The target is the Protection of telomeres protein 1 ssDNA-binding domain-containing protein from Rhizopus, or possibly one domain of it. The binder is a 76-residue minibinder.

Target sequence: MPYSRRRPLLRTCDIANSHTDFFDYIGMVVTLHELIPNKIIINLTDFTENPRPYENTHLSIDYRLVIQATVWDGNTIPARNLSIGDFVLLEDVMRKNINGVLAFTLHGKNIDRLFVHKLARSDIRLRDLLERKRVYEEERLIEITREESPADQPTIIDSGKKKKKKKKKKKKKK

Starting binder: MEKDVKVYYDKKFQKGKIIQEGDILQVILEDGEKIYDIKDLKLKRINVINDEGKPEDILLVRNKKGEIIMTIILNQ

In silico complex, binder last:
Amino acid sequence: MPYSRRRPLLRTCDIANSHTDFFDYIGMVVTLHELIPNKIIINLTDFTENPRPYENTHLSIDYRLVIQATVWDGNTIPARNLSIGDFVLLEDVMRKNINGVLAFTLHGKNIDRLFVHKLARSDIRLRDLLERKRVYEEERLIEITREESPADQPTIIDSGKKKKKKKKKKKKKK
Amino acid sequence: MEKDVKVYYDKKFQKGKIIQEGDILQVILEDGEKIYDIKDLKLKRINVINDEGKPEDILLVRNKKGEIIMTIILNQ
């Protein structure tokens, strides 16, 4: 490849304000659907906020953290090999910001190499994403537990002698 | 249920109509109709945004092997 094209690696939360339309992206596959033979839709998250999300409440991840990618043509071949939960690097994607929704597209025209790369979980570029994922999952588990039990928010601990201990007589959180 | 739709079938998008009665899905296309027993299909309804940034309500129709038979855009 000639010297001319190094794309910035952007997080979902950085895409809308970027001064360039083309970038690289690392995310986790949330859903993957082949719509027609040369077109795959991938919902992705890196657990940062999308400022203009598509409000899709059928996803397993909070839609505010999700960005939709469209993968075309030759790039659909490596994309078919992805599964939900995989981590992927998408190179040279193009920002789409139409009708108030932020998304991006990976075109396949005239490609001379693959732009879709499944990443091993040990990849150093995933470190911050995996930490955000851990925090997200921890907060989600707490939220689910509250919904299954009568929610009873702890009162603010008085600064006096009645500090609420974190020790629970029962193992349940709440 | 009867509805005007856009259908990807036989390598092209075309106008169509779907009709569902019980376990029978009928898809009327420009070149004829297709009739399916839903029990022989894998159906999945998804919501995506299209290339114009607008929501699309899509029914993916696959055979039991998971191969695409047709893709139906329901909100045409």

The site is made of target strands and nearby loops. It takes in the stretch from H33 to I41, which mixes hydrophobic and charged side chains, and the surface around Y54, Q68 and V101. The starting binder meets it mostly through strands of its own.

All structures and outcomes here are computed, not measured: each complex is predicted, then judged at its interface. Each variant is built on the running best, initially the starting binder, and compared with it.

## Variant 1: I49->T, I58->V, R62->E

Binder I49 rests against target Y54, Q68 and V101, with a backbone hydrogen bond to Q68. Binder I58 touches target L35, and binder R62 hydrogen-bonds to the backbone of target E34. Swapping all three gives a large predicted loss.

T49 keeps Y54 and the backbone bond and adds a hydrogen bond to Q68, but gives up packing against Q68 and V101. V58 only grazes L35, E62 has no steady partner, and binder K44 leaves target H33. Thinner hydrophobic contact is a plausible cause, though no single swap can be blamed.

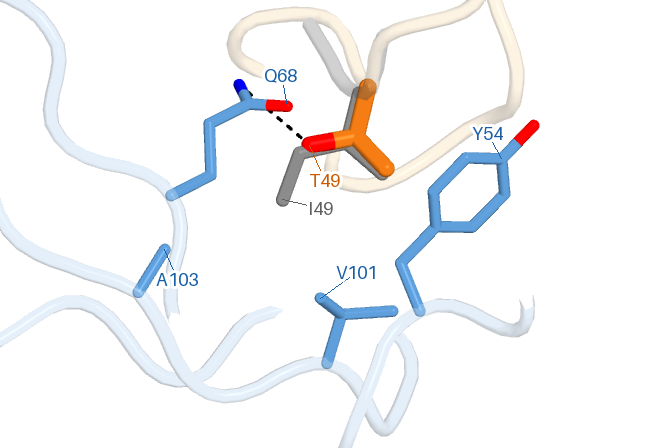
I49->T beside target Y54, Q68 and V101, with the old side chain in gray, the new one in orange and target residues in blue. These views use one predicted model apiece and draw its polar contacts as dashes; the text goes by what most predictions agree on, which may be fewer bonds.

## Variant 2: L60->F

Binder L60, on strand 6, lies against target L35. Phenylalanine here is predicted to destabilize the complex greatly.

The ring reaches target H33 as well as L35, but binder I49 loses its packing with target Q68 and V101, and binder I68 parts from target E34. The extra bulk seems to gain local contact at the expense of the wider fit.

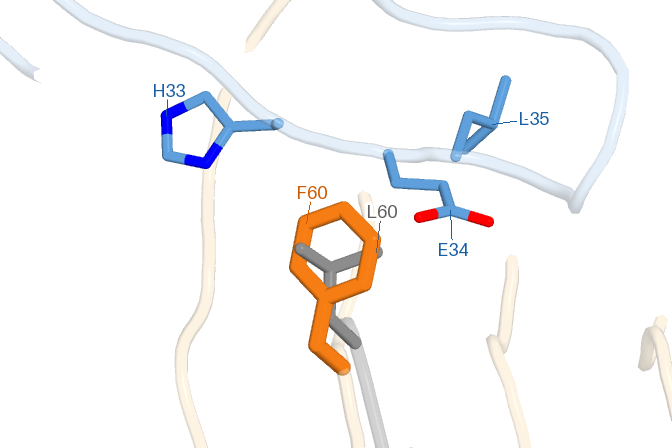
L60->F with target H33, E34 and L35.

## Variant 3: L60->F, R62->L, T71->M

Binder L60 and T71 both touch target L35. T71 also hydrogen-bonds to that residue's backbone, as binder R62 does to the backbone of target E34. The combination is predicted to be very harmful.

The binder cannot be placed reliably, so its new contacts are unknown. Neither leucine nor methionine can replace the side-chain hydrogen bonds, which may add to the cost already seen for F60 alone.

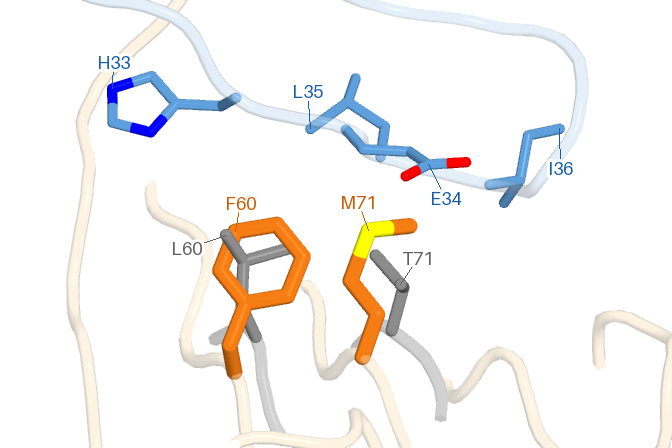
L60->F and T71->M near target H33, E34, L35 and I36.

## Variant 4: I46->V, L60->F, R62->K

These swaps stay within their chemical families. Beforehand, binder I46 contacts target H33, binder L60 contacts target L35, and binder R62 bonds to the backbone of target E34. The result is a large predicted loss.

The binder shifts on the target. F60 meets H33 and L35, but V46 hardly reaches H33, K62 holds no steady contact, and binder I68 loses E34. F60 could account for much of this, so the effect of the other swaps stays open.

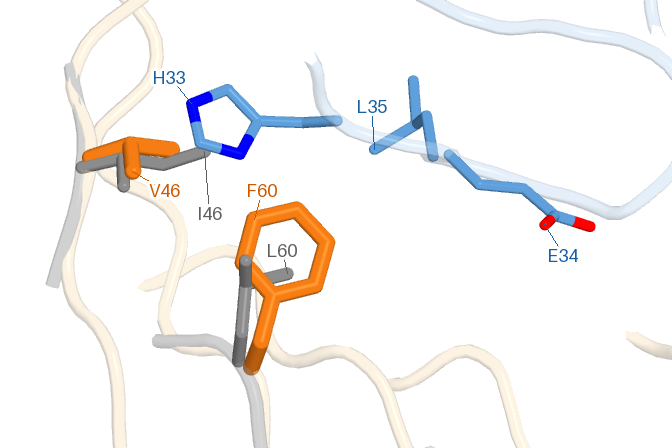
L60->F and I46->V by target H33, E34 and L35, with the old binder laid onto the new pose.

## Variant 5: L60->G

This swap removes the binder leucine side chain that sits against target L35. It is predicted to be harmful, and the starting binder remains the running best.

G60 makes no lasting contact. Binder N47 picks up target H58, while binder I49 stops packing against target Q68. Glycine probably leaves L35 less covered and may loosen the strand. Since phenylalanine also fares poorly, the position appears to suit a medium-sized hydrophobic residue.

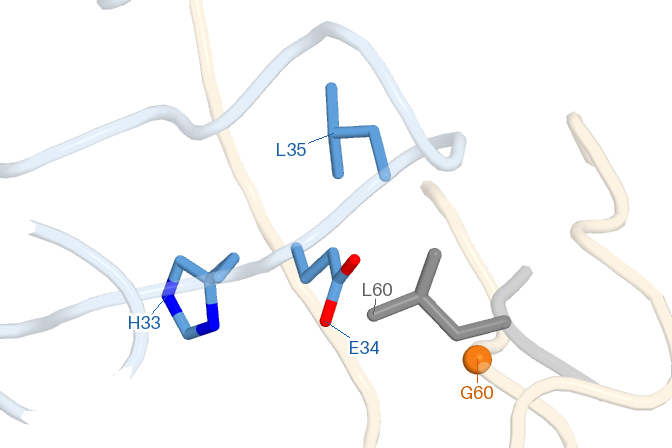
L60->G opposite target H33, E34 and L35.

## Variant 6: N47->V, V48->Y, D51->E

Binder N47 has a backbone hydrogen bond to target N56, and binder V48 touches target I41. D51, in a binder loop, only brushes target K39, W72 and I98. Together the swaps bring a predicted gain, and all three enter the running best.

Y48 spreads across target L35, K39, I41 and Q68 and hydrogen-bonds to K39. E51, one carbon longer than aspartate, forms a salt bridge with K39 and leans on W72. V47 makes only glancing contacts, and packing is lost between binder I49 and target Q68 and between binder I58 and target L35. The longer reach of Y48 and E51 likely outweighs these losses, though this variant cannot divide the credit.

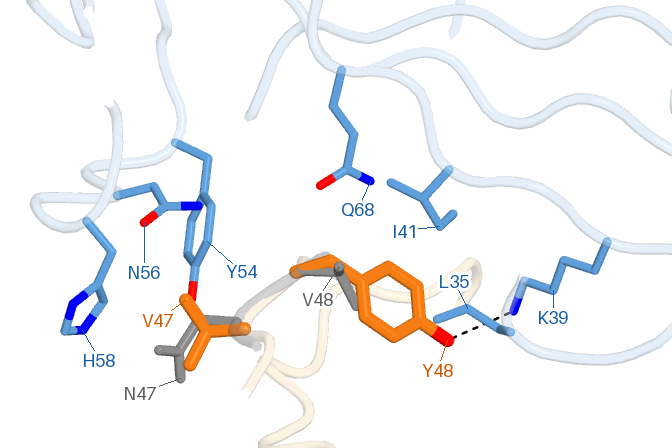
V48->Y and N47->V among target L35, K39, I41, Y54, N56 and Q68.

## Variant 7: G53->I

In the running best, binder G53 on strand 6 makes a backbone hydrogen bond to target N99. Isoleucine is predicted to destabilize the complex severely.

No dependable arrangement of the two chains emerges. A branched side chain may block the close approach to N99, or disfavor a backbone shape that glycine adopts easily.

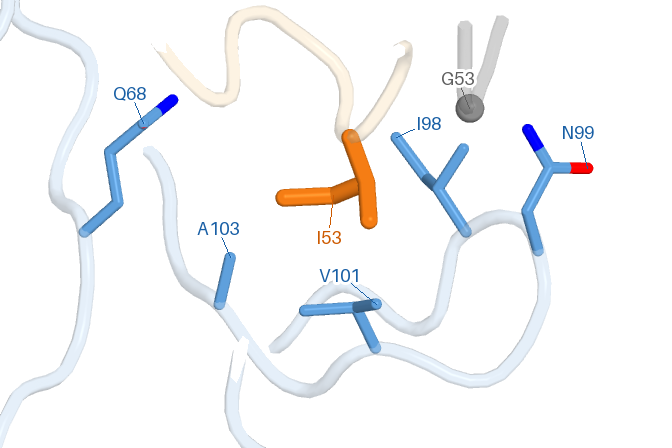
G53->I near target I98, N99 and V101.

## Variant 8: Y8->I, Y48->R, E52->Y

Binder Y8 covers target I36 and P37, while binder E52 just skims target I98. Binder Y48 contacts target L35, I41 and Q68, and both touches and hydrogen-bonds to target K39. A large predicted loss follows from the swaps.

The modelled placement is too uncertain to give contacts. Arginine would put a positive charge near K39, and two aromatic rings leave their partners. Either change could contribute.

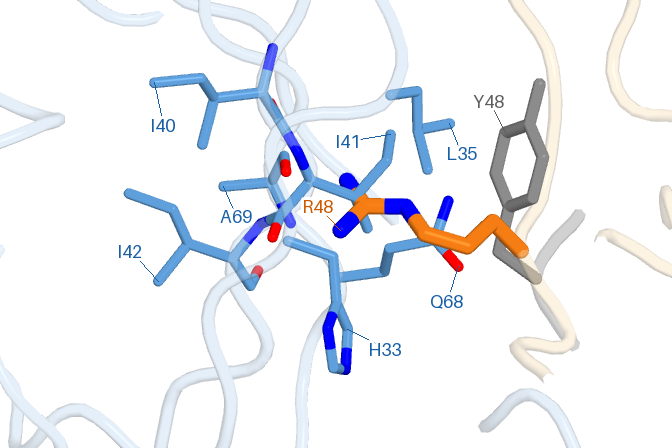
Y48->R with target L35, I41 and Q68, the variant laid onto the earlier design's pose.

## Variant 9: E51->I

Binder E51 pairs with the charge of target K39 and lies against target W72. The swap is predicted to be very harmful.

The binder has no well-defined position in this model. Isoleucine cannot form the salt bridge, which suggests that the charge pair helps to locate this loop.

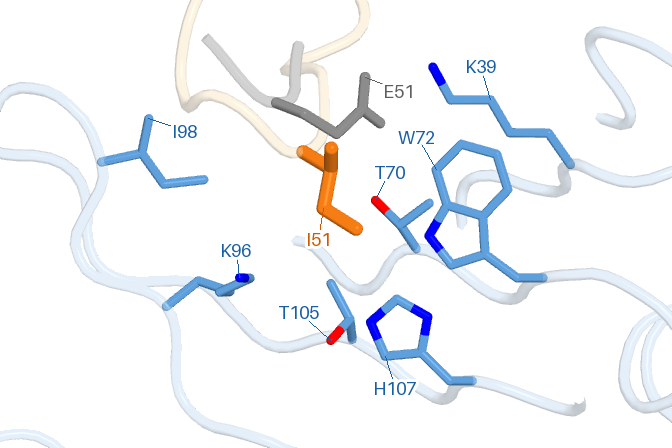
E51->I by target K39, W72 and I98, the variant laid onto the earlier design's pose.

## Variant 10: I49->Y

Binder I49 now sits against target Y54 and V101, with its backbone bonded to target Q68. Tyrosine gives a predicted loss.

Y49 keeps the same partners, so the contacts do not explain the result. The larger, more polar ring may simply fit less comfortably.

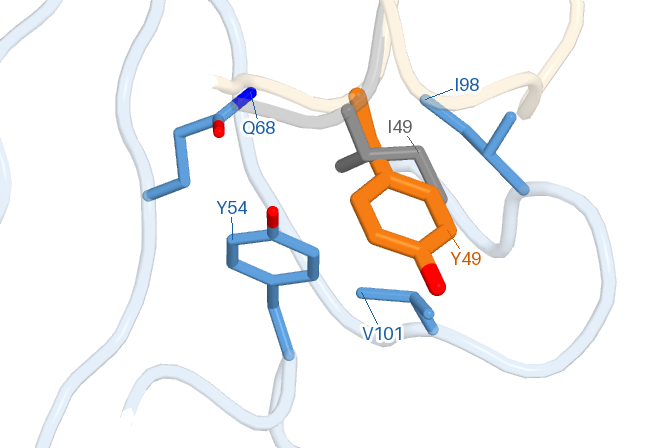
I49->Y among target Y54, Q68, I98 and V101.

## Variant 11: P55->D

Binder P55, on strand 6, rests on target Y54. Aspartate is predicted to stabilize the complex, and it joins V47, Y48 and E51 in the running best.

D55 stays against Y54 and adds a hydrogen bond to it. Binder Y48 gains a backbone hydrogen bond to the same tyrosine, binder I49 reaches target I98, and binder L60 reaches target H33. The new polar contact probably helps, and removing proline from a strand may also let its neighbors settle closer.

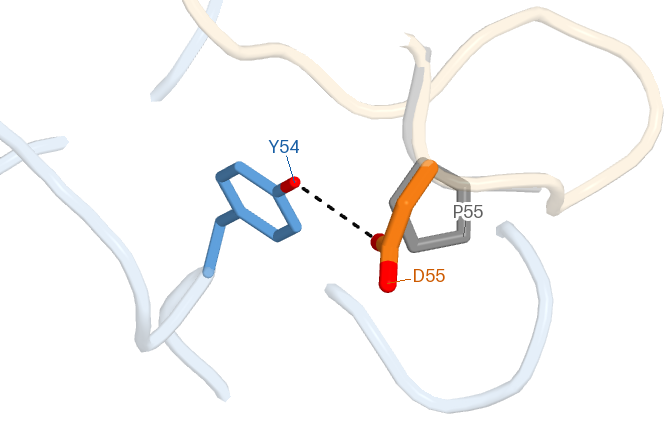
P55->D next to target Y54.

## Variant 12: Y8->L

The ring of binder Y8, on strand 1, lies over target I36 and P37. With leucine, the predicted loss is large.

L8 finds no steady contact and the binder moves. Binder Y48 loses its hold on target K39 and binder L60 leaves target H33, although binder R45 gains target H58. Tyrosine seems to brace this edge of the interface across a gap that leucine cannot span.

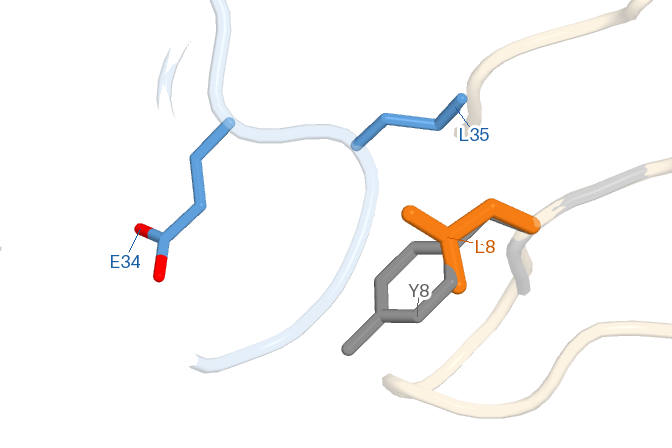
Y8->L with target E34 and L35, the old binder laid onto the new pose.

## Variant 13: I68->Y

I68, in a binder loop, touches target E34. The swap is predicted to be harmless but brings no clear gain, so the running best keeps isoleucine.

Y68 lies against target P37 instead, and binder R62 forms a salt bridge with E34. This looks like an even trade of contacts.

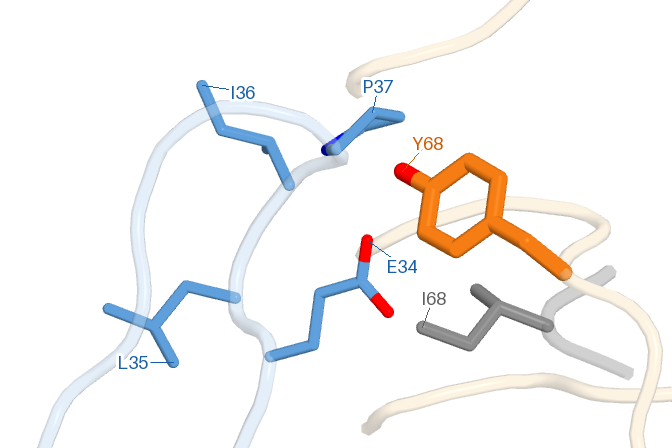
I68->Y alongside target E34, L35, I36 and P37.

## Variant 14: I49->D

Binder I49 nestles among target Y54, I98 and V101 and keeps its backbone bond to target Q68. Aspartate is predicted to destabilize the complex strongly.

The model offers no trustworthy placement. The likely problem is the cost of burying a charge among largely nonpolar side chains.

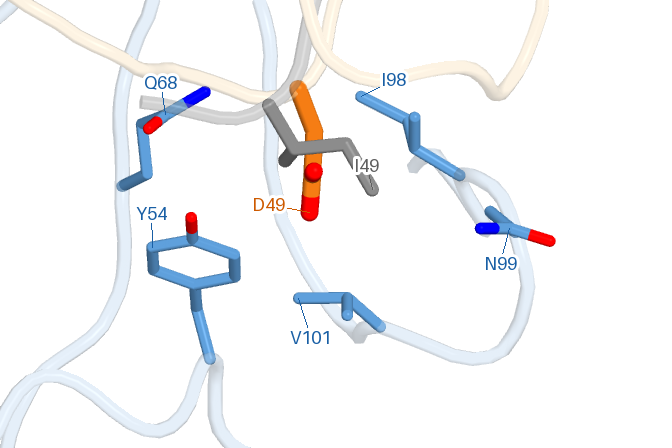
I49->D among target Y54, Q68, I98 and V101.

## Variant 15: E51->L

Leucine replaces the binder glutamate that forms a salt bridge with target K39 and touches target W72. The outcome is a large predicted loss.

L51 keeps W72 and adds target T105, but the salt bridge is gone. Binder L60 also lifts off target H33 and L35, while binder V47 gains a backbone bond to target N56. Taken with E51->I, this suggests that hydrophobic contact cannot stand in for the charge.

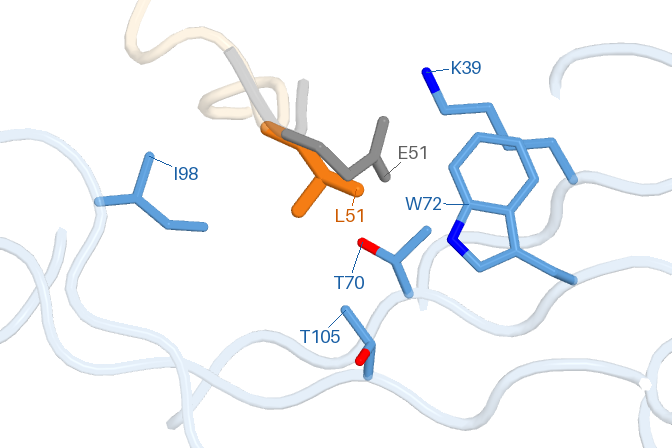
E51->L near target K39, W72 and T105.

## Variant 16: Y48->M, N50->Y, D55->I

Binder Y48 spans target L35, K39, I41 and Q68, with hydrogen bonds to K39 and, through the backbone, target Y54. Binder D55 touches and bonds to Y54, and binder N50 scarcely meets target I98. The set is predicted to be very harmful.

How this variant would sit is unresolved. Losing the polar groups that engage K39 and Y54 is a reasonable explanation, but added bulk at binder position 50 may matter too.

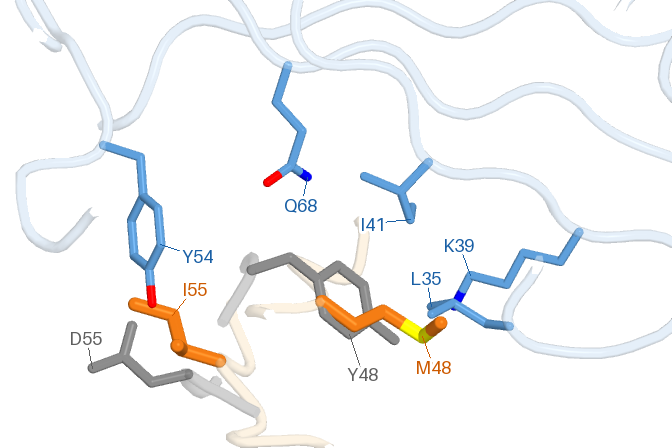
Y48->M and D55->I with target L35, K39, I41, Y54 and Q68, the variant laid onto the earlier design's pose.

## Variant 17: I49->L, E51->M, L60->F

Binder I49 contacts target Y54, I98 and V101 and bonds through the backbone to Q68. Binder E51 engages target K39 and W72, and binder L60 touches target H33 and L35. These swaps are predicted to destabilize the complex greatly.

L49 and F60 keep the old partners, while M51 turns to target K96, I98 and T105. Binder K44, Y48 and I68 lose packing with target H33, K39 and E34, respectively. The missing salt bridge and the bulk of F60 are both likely causes, so L49 cannot be judged separately.

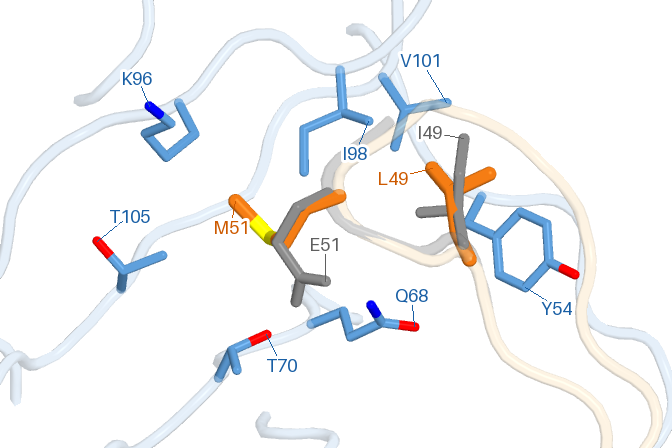
I49->L and E51->M among target Y54, K96, I98, V101 and T105.

## Variant 18: G53->H

Binder G53 hydrogen-bonds through the backbone to target N99. Histidine here produces a large predicted loss.

H53 loses that bond and only grazes N99. Binder Y48 loses its backbone bond to target Y54, and binder L60 leaves target H33. As with isoleucine, a bulky side chain seems to prevent the close approach that glycine allows.

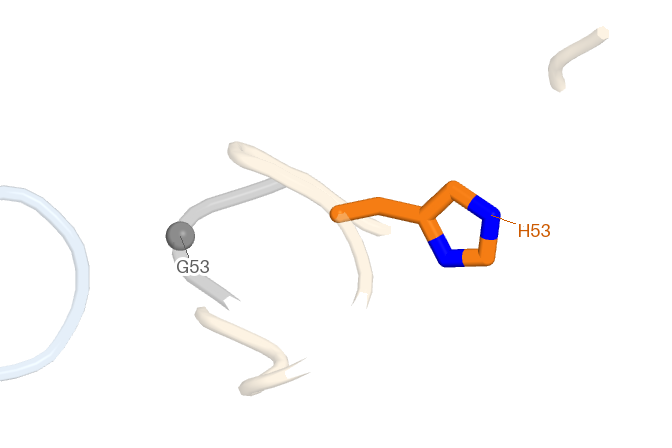
G53->H, with the old binder laid onto the new pose and no target residue near enough to draw.

## The overall best

Variant 11 is the overall best. It carries N47->V, V48->Y, D51->E and P55->D, shows a large predicted gain over the starting binder, and has a confidently modelled interface.

Final binder: MEKDVKVYYDKKFQKGKIIQEGDILQVILEDGEKIYDIKDLKLKRIVYINEEGKDEDILLVRNKKGEIIMTIILNQ

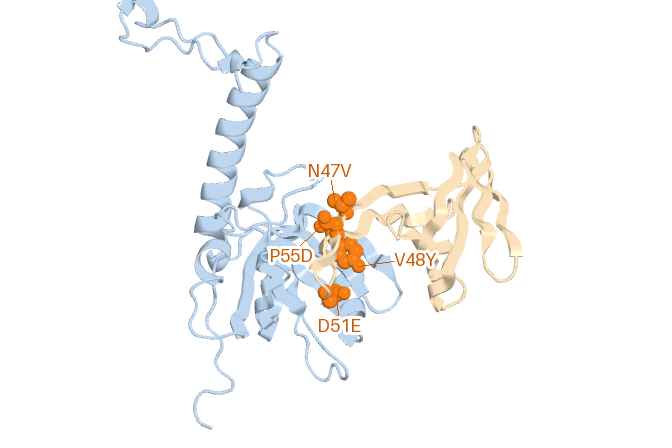
The whole final complex, with the target in pale blue, the binder in pale orange and the side chains that differ from the start as orange spheres.

## What this target wants

The predictions favor an interface carried by binder strands 5 and 6 and the loop between them. Tyrosine at 48 combines a ring that covers target L35 and I41 with a hydrogen bond to target K39, although it is never tested alone. Position 49 does best with isoleucine against target Y54, I98 and V101. Position 51 favors glutamate, with the charge and reach to pair with target K39. Glycine is favored at 53, beside target N99, and aspartate over proline at 55, where it bonds to target Y54.

Along the target stretch from H33 to P37, the predictions favor tyrosine at binder position 8 and a medium-sized hydrophobic residue, leucine, at 60. Binder F13, K44, I46 and T71 also contact this stretch, but their separate contributions are untested. Binder position 68 accepts isoleucine or tyrosine.

The predictions argue against bulky side chains at binder position 53, hydrophobic replacements at 51, aspartate or tyrosine at 49, leucine at 8, and phenylalanine or glycine at 60. They favor new contacts that preserve the wider fit, above all the polar links to target K39 and Y54 and the hydrophobic packing around them.